The target is a bacterial type II toxin-antitoxin system toxin of the RelE/ParE family.

Target sequence: MPKLEFTNAALRDYKKLASAMIDRINRSIDGLETNPLPPGHRKFTAEETLYRVRVGDYRIIYDYHDGSDTLTVTRIRHRREVYR

Starting nanobody, numbered sequentially along its chain: QVQLVESGGGLVQAGGSLRLSCAASGSFSRFALVGWYRQAPGKQRDFLAVISSSENTVYADSVKGRFTISRDNAKNTAYLQMNSLKVEDTAVYYCAAMRRSSSPGTYWGQGTQVTVSS

This is the structural model for those sequences.
């Protein structure tokens, strides 16, 4: 199972989360350790290693390479920020 | 099952310091994130600081420069060093950790009271 890592940007996104969303977001991220490509995942970019999953109005963006021992959460963004 | 227990709270005069500890009953090196939150009566739980397994840190603006989060994986403990305490820092302080285990989600401690008197 890959080791979870977080970028500084993802940590900054963490500080903005409402307390009610923390457990749901952490549950989704924890699930990525056992299943890095869960139902509802989507590629975030044309590059195959950057993915997203949805949790309510948020999206968890992560970098995962097949066979890697690391999964890196890069952003936790509100869906209204999707245009970038 | 992992349990988190906060300690080090208490009564302190404004301008003083406290060091909070968050001890885990299991291997602490498995935590991807450890954070500190606080909650004053009638208010929402506020984010204070988070530290990753790579020891990257982020702080809330209200505590930046006064509080320092750290972790010691060998002791299965995270710390919050709180300096230049103000009356407004009075709250129950909680540690939280995210780690895959038999119980998914966030592990929360039961809280430790910090009271800052003028």
């Amino acid at each position: 199972m890959p080791k979870l890592e977080f970028t500084n940007a993802a940590l900054r996104d963490y500080k903005k989360l409402a307390s009610a969303m923390i457990d749901r977001i952490n549950r989704s991220i924890d699930g990525l350790e056992t299943n890095p490509l869960p139902p509802g995942h989507r590629k975030f970019t044309a590059e195959e290693t950057l993915y997203r999953v949805r949790v309510g109005d948020y999206r968890i963006i992560y970098d995962y390479h097949d066979g890697s021992d690391t999964l890196t959460v890069t952003r936790i963004r509100h869906r209204r920020e999707v245009y970038r | 099952q992992v349990q988190l227990v906060e300690s080090g709270g208490g009564l302190v005069q404004a301008g003083g310091s406290l060091r909070l500890s968050c001890a885990a009953s299991g291997s602490f090196s498995r935590f991807a994130l450890v954070g500190w939150y606080r909650q004053a009566p009638g208010k929402q739980r506020d984010f204070l600081a988070v530290i990753s397994s790579s020891e990257n840190t982020v702080y809330a603006d209200s505590v930046k420069g006064r509080f320092t989060i750290s972790r010691d994986n060998a002791k299965n403990t995270a710390y919050l060093q709180m300096n230049s305490l103000k009356v407004e820092d009075t709250a129950v302080y909680y540690c939280a950790a995210m780690r895959r285990s038999s119980s998914p989600g966030t592990y929360w401690g039961q809280g430790t009271q910090v009271t800052v008197s003028s």

Every structure and every change in binding described here comes from prediction, not measurement.

## Step 1: L33S

Would L33S hurt the binder's grip on the target? Yes, it is predicted to weaken binding. In the starting design, which is the first baseline, L33 of CDR1 packs against the target's aromatic F6 and Y14. With serine there, the complex has no reliable modelled arrangement. A small polar side chain probably cannot cover the hydrophobic surface that leucine does, so L33 stays.

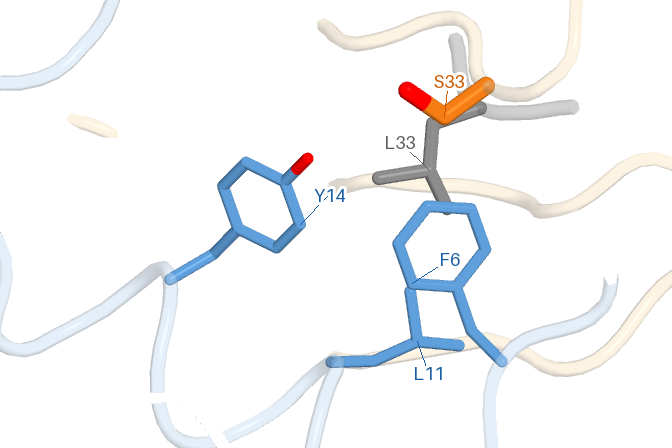
L33S beside target F6, L11 and Y14, with the old side chain in gray, the new one in orange and target residues in blue. In every panel, a dashed line is a polar contact in that particular model; the text goes by what most predictions agree on, which may be fewer bonds.

## Step 2: N56G

How would you characterise the effect of N56G? It is neutral, with predicted binding about the same. N56 in CDR2 only grazes target F6, N8 and L11, and glycine still grazes N8 and L11. Elsewhere, binder F47, S52 and W108 gain packing on target Y14, L11 and D23 respectively, while hydrogen bonds from binder S54 to E5 and T106 to D23 disappear. The asparagine seems to contribute little, and the baseline is unchanged.

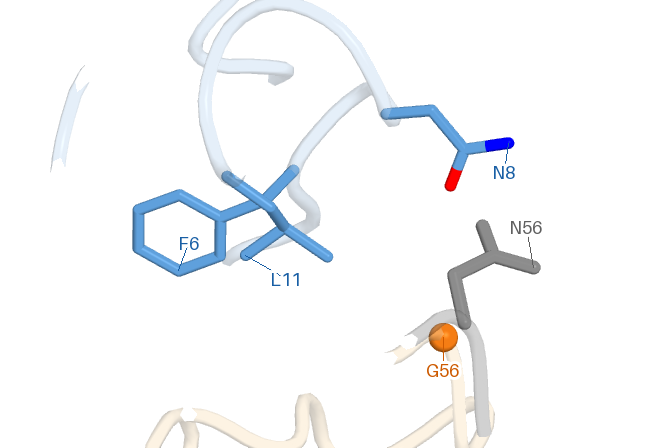
N56G with target F6, N8 and L11.

## Step 3: S54T

Does S54T weaken or strengthen binding? Neither; the prediction is steady. S54 in CDR2 hydrogen-bonds to target E5, whereas threonine makes no lasting contact despite keeping a hydroxyl. That bond appears dispensable, perhaps because water can satisfy these polar groups equally well. The baseline keeps its serine.

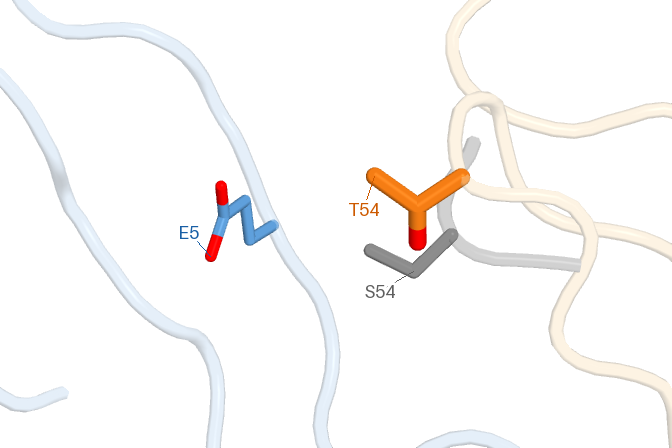
S54T with target E5.

## Step 4: L33P

How is binding affected by L33P? Negatively, according to the prediction. Leucine's packing on target F6 and Y14 gives way to a complex that cannot be modelled with confidence. Proline is nonpolar, but it has less reach and restricts the backbone, and either could explain the loss. The substitution is dropped.

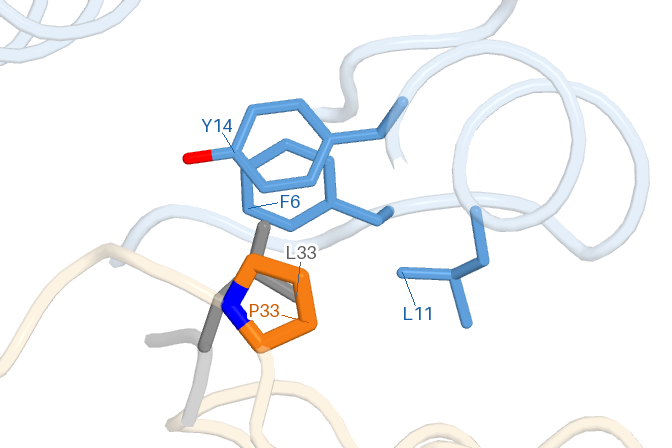
L33P with target F6, L11 and Y14.

## Step 5: S52Y

Would S52Y loosen the binder's hold? Yes, weaker binding is expected. S52 in CDR2 sits at the edge of target L11, hardly in contact, and the tyrosine variant finds no dependable placement on the target. A light contact need not mean there is space to fill, and the ring probably crowds the helix carrying L11. S52 remains.

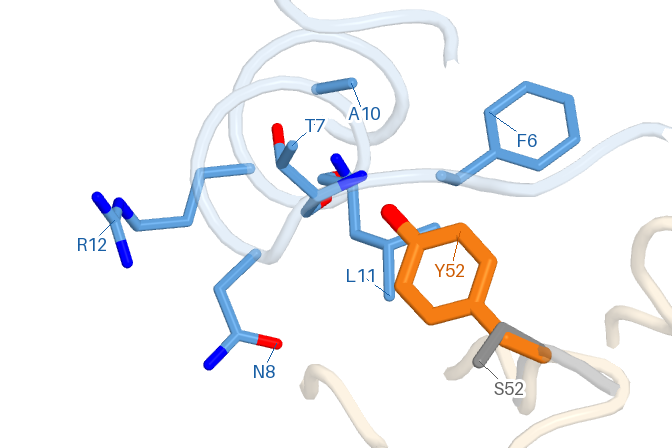
S52Y laid onto the earlier design's pose, near target F6, T7, N8, A10, L11 and R12.

## Step 6: S53N

What sort of effect does S53N have? A neutral one, as computed binding hardly moves. S53 in CDR2 brushes K3, L4 and E5 near the target's N-terminus, and asparagine brushes only K3. Its amide finds no hydrogen-bond partner on the target, so one marginal contact replaces another. The baseline stands.

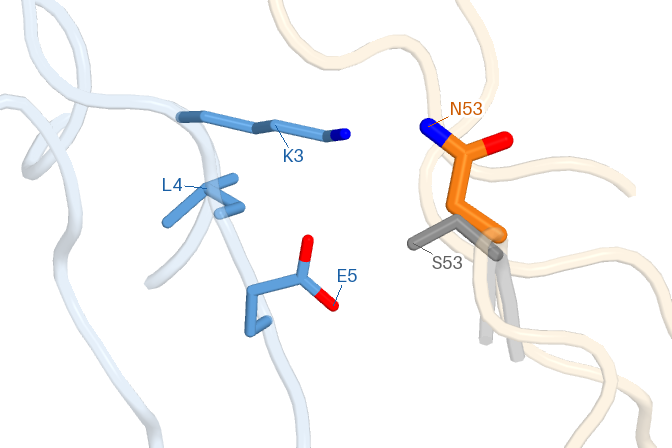
S53N with target K3, L4 and E5.

## Step 7: S53K

Does S53K strengthen or weaken the interaction? It is predicted to do neither. Serine's faint contacts with target K3, L4 and E5 vanish, and lysine settles against nothing. It might have paired with E5, but no salt bridge forms, possibly because K3 puts a like charge nearby. Position 53 looks peripheral, and serine is kept.

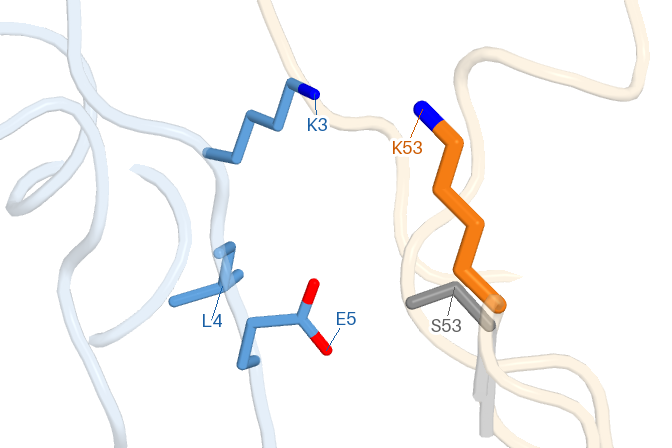
S53K with target K3, L4 and E5.

## Step 8: N56P

How does N56P affect binding? It doesn't, really, in the model. Proline packs on target N8 and L11, which asparagine only skims, but binder A32 loses its packing on target L4. The gain and loss may cancel. This part of CDR2 seems to tolerate a rigid residue without profiting from it, and the baseline is unchanged.

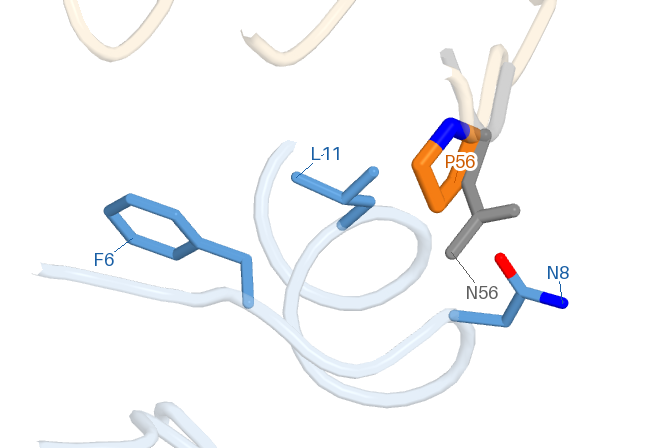
N56P with target F6, N8 and L11.

## Step 9: L33M

Would the L33M variant hurt the binder's grip? Yes, predicted binding falls. Methionine is hydrophobic and close to leucine in size, yet the packing on target F6 and Y14 is replaced by an uncertain pose. Together with the serine and proline results, this suggests that the site needs leucine's branched shape as well as its nonpolar character. L33 stays.

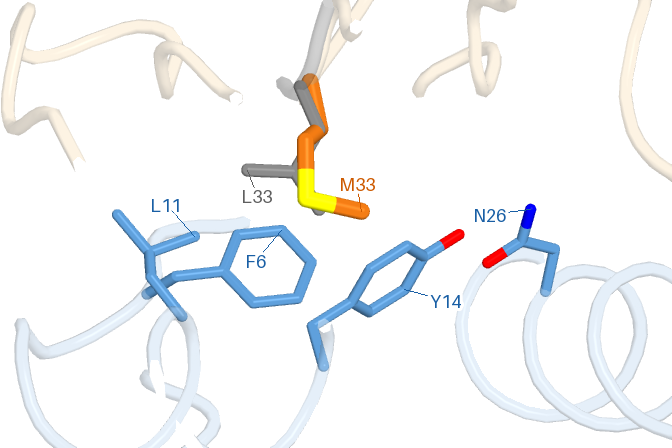
L33M with target F6, L11, Y14 and N26.

## Step 10: N56Q

How would you describe the effect of N56Q? It is favourable: predicted binding improves. Where asparagine makes only glancing contact, glutamine hydrogen-bonds to target N8 and to the backbone of F6, and packs on L11. The extra methylene apparently brings the same amide within reach of partners. The bond between binder S54 and target E5 is lost, but it already looked dispensable in step 3. The N56Q design becomes the baseline.

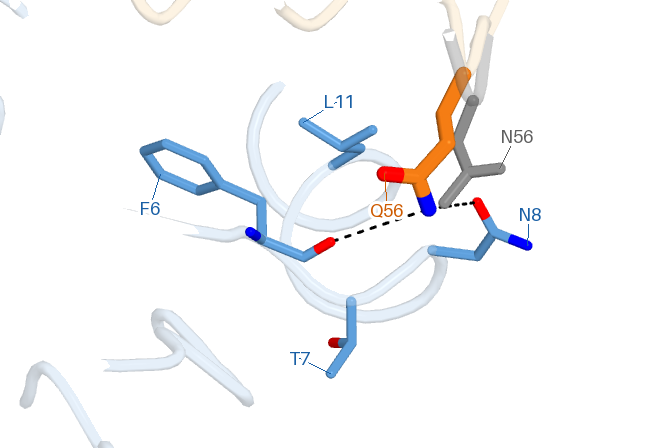
N56Q with target F6, T7, N8 and L11.

## Step 11: Q56R

Does Q56R weaken or strengthen binding? Neither; it is computed to stay about level. Arginine keeps the hydrogen bond to target N8 but gives up glutamine's bond to the F6 backbone and its packing on L11. Binder L33 also loses the packing on L11 that it has in this baseline, while the backbone of binder Y59 gains a hydrogen bond to target K15. A long, flexible side chain that reaches N8 may be the main requirement. Q56 is retained.

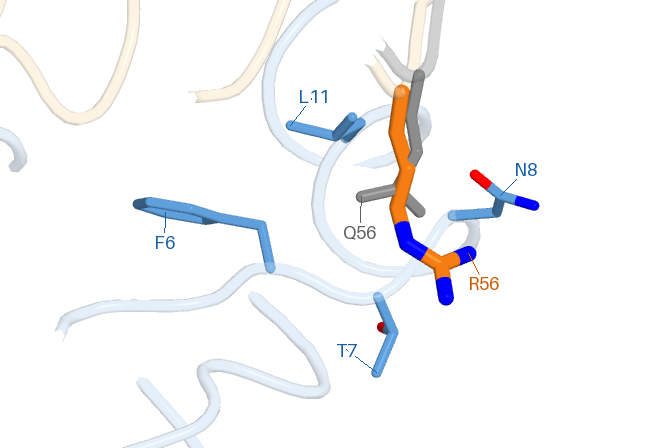
Q56R with target F6, T7, N8 and L11.

## Step 12: S52W

How is binding affected by S52W? It is predicted to suffer. Serine lies lightly against target L11, and with tryptophan the binder can no longer be placed convincingly. Tyrosine behaves the same way in step 5, which supports the inference that this position has no room for a large aromatic ring. The baseline keeps S52.

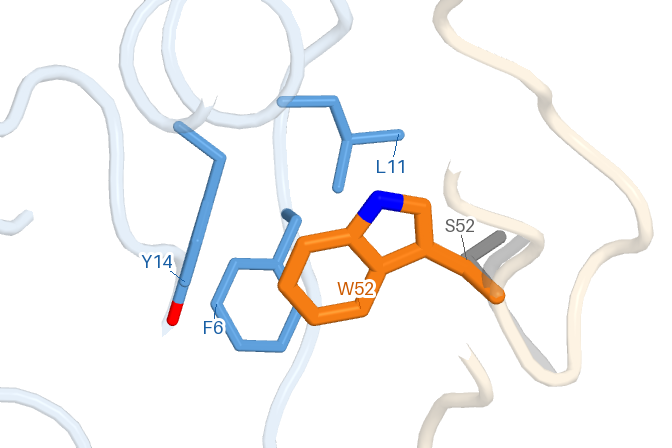
S52W laid onto the earlier design's pose, near target F6, L11 and Y14.

## Step 13: L33R

Would L33R harm the binder's hold on the target? Yes, and the predicted loss is large. L33 packs on target F6, L11 and Y14 in the baseline, while the arginine variant has no trustworthy pose. Arginine lacks leucine's shape and would also push a charge into a hydrophobic patch, which probably explains why it fares worst of the replacements here. Leucine stays.

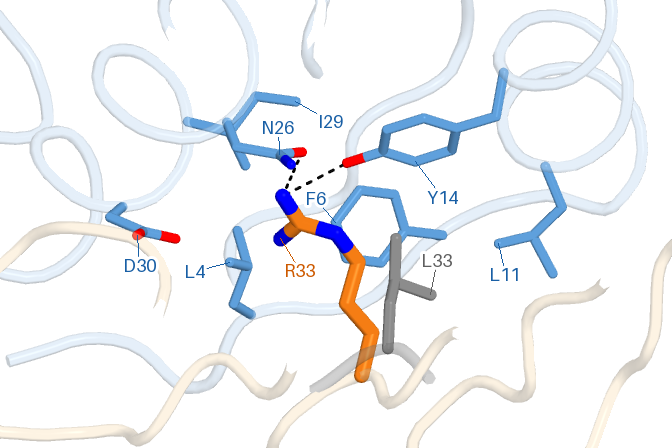
L33R with target L4, F6, L11, Y14, N26, I29 and D30.

## Step 14: Y59M

What kind of effect does Y59M have? It is neutral, leaving modelled binding much as it is. At this CDR2 position, tyrosine and methionine alike make only slight contact with target K15, so the aromatic ring seems to matter little to the interface. Binder L33 loses its packing on target L11 without evident cost. The substitution is not carried forward.

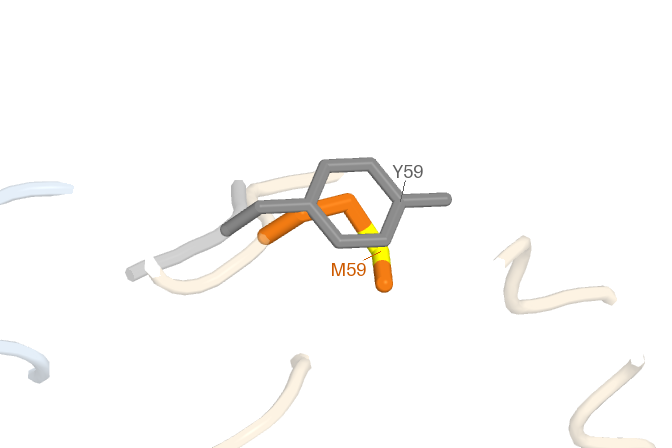
Y59M, with no target residue close enough to be drawn.

## Step 15: S103V

Does S103V strengthen or weaken binding? Neither is predicted. S103 in CDR3 grazes target D30, and valine has no persistent target contact. Binder L33 again slips off target L11. Added hydrophobicity presumably earns nothing when the side chain has no surface to pack against. The baseline keeps S103.

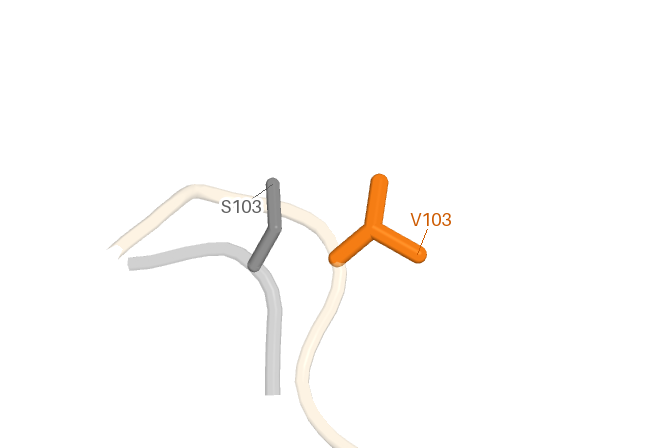
S103V, with no target residue near enough to be shown.

## Step 16: Q56Y

How does Q56Y affect binding? Negatively, as modelled. Glutamine bonds to target N8 and the F6 backbone and packs on L11, but tyrosine leaves the binder's position in doubt. This site accepts glycine, proline and the long but flexible arginine, so the likely trouble is a broad, rigid ring that cannot bend to fit. Q56 stays.

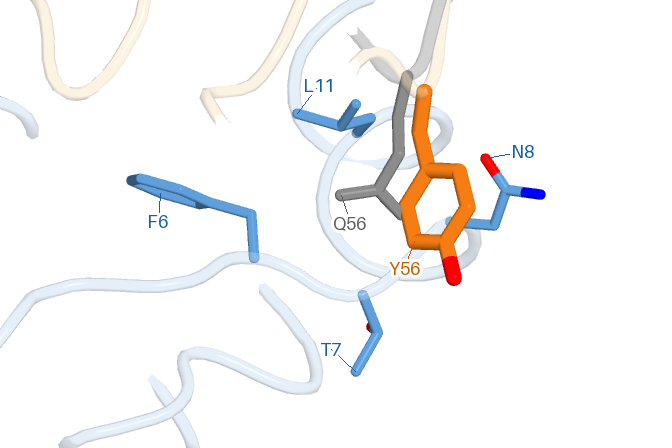
Q56Y with target F6, T7, N8 and L11.

## Step 17: P104Y

Would P104Y hurt the binder's grip? No, it is predicted to improve it greatly. P104 in CDR3 packs on target D30, whereas tyrosine only brushes R27 and D30, and binder S102 gains a hydrogen bond to D30. These modest changes do not explain so large a gain. Removing proline may let the loop settle better against the target helix, though this step cannot separate that from an effect of the ring. P104Y joins N56Q in the baseline.

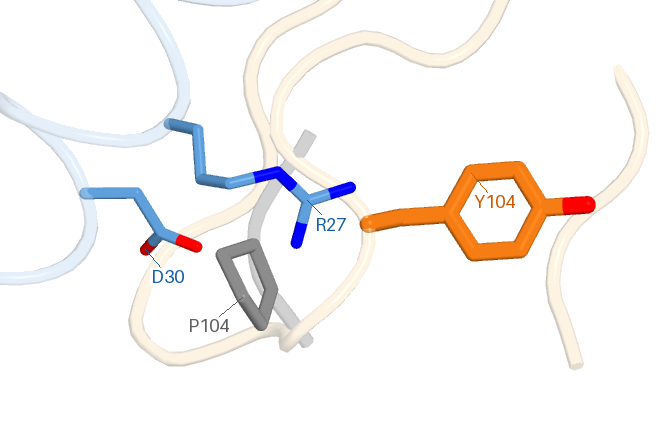
P104Y with target R27 and D30.

## Step 18: R99G

How would you characterise the effect of R99G? It is favourable, with stronger binding predicted. R99 in CDR3 scarcely meets target D30 and forms no salt bridge with it, while glycine lies lightly against L4, D30 and E33. Neighbouring binder R100 no longer sits close to the like charge of target K3, although it also loses packing on E33, and the bond from binder S102 to D30 goes. Glycine may let the loop lie closer and relieve that repulsion. R99G is added to the baseline.

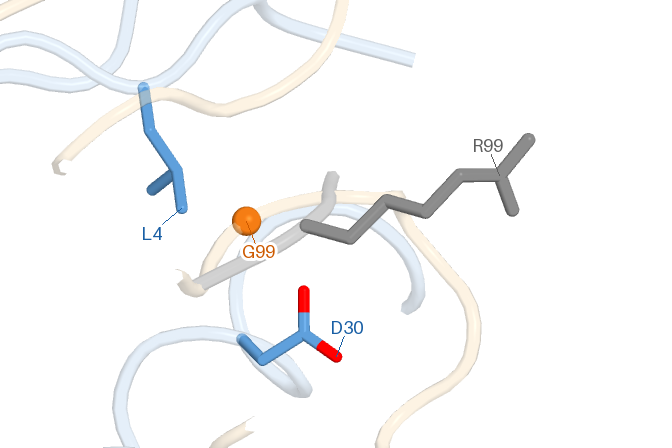
R99G with target L4 and D30.

## Step 19: G99N

Does G99N weaken or strengthen binding? It weakens it, by prediction. Asparagine keeps a faint contact with target D30 but loses glycine's light contacts with L4 and E33. Glycine outperforms both a long charged residue and a shorter neutral one, which suggests that its small size or backbone freedom matters beyond the removal of charge. G99 stays.

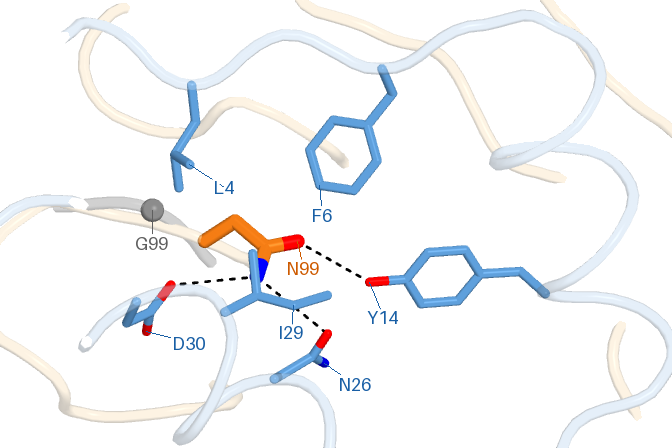
G99N with target L4, F6, Y14, N26, I29 and D30.

## What the target wants

The best design carries N56Q, R99G and P104Y. It is predicted to bind far better than the start, and its interface is modelled with confidence.

Final sequence: QVQLVESGGGLVQAGGSLRLSCAASGSFSRFALVGWYRQAPGKQRDFLAVISSSEQTVYADSVKGRFTISRDNAKNTAYLQMNSLKVEDTAVYYCAAMGRSSSYGTYWGQGTQVTVSS

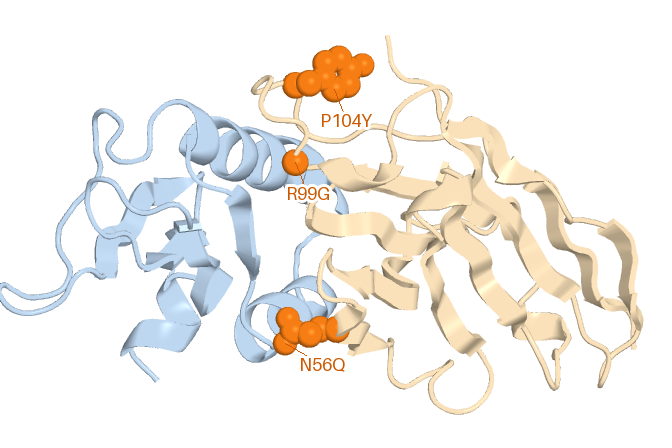
The final complex, with the target in pale blue, the binder in pale orange and the side chains that differ from the start as orange spheres.

The predictions favour a closely fitted hydrophobic centre. Binder L33 packs on target F6, L11 and Y14, and every replacement tried there does worse. Around it, binder A32 meets L4, V50 and V58 meet L11, and M98 lies on N26, I29 and D30. The framework contributes too: F47 packs on target Y14 and K15, Y37 and W108 cover I22, Q44 hydrogen-bonds to S19, and D61 forms a salt bridge with K15. These surrounding residues are never substituted, so their importance is inferred from contacts alone.

In CDR2, the predictions favour a small residue at 52 and a long, flexible polar one at 56, where glutamine bonds to target N8 and packs on L11, and arginine does about as well. In CDR3 they favour glycine at 99 and tyrosine over proline at 104. That loop meets the acidic face of a target helix largely through its backbone, with binder S101, S103 and Y104 bonding to D30 and S101 also to E33. Further along the same helix, binder T106 bonds to D23 and N26, and W108 to D23.

The substitutions tried at binder positions 53, 54, 59 and 103 make little predicted difference. The changes to avoid, on these predictions, are replacing L33, above all with arginine, placing large aromatic rings at 52 or 56, and giving up the glycine at 99.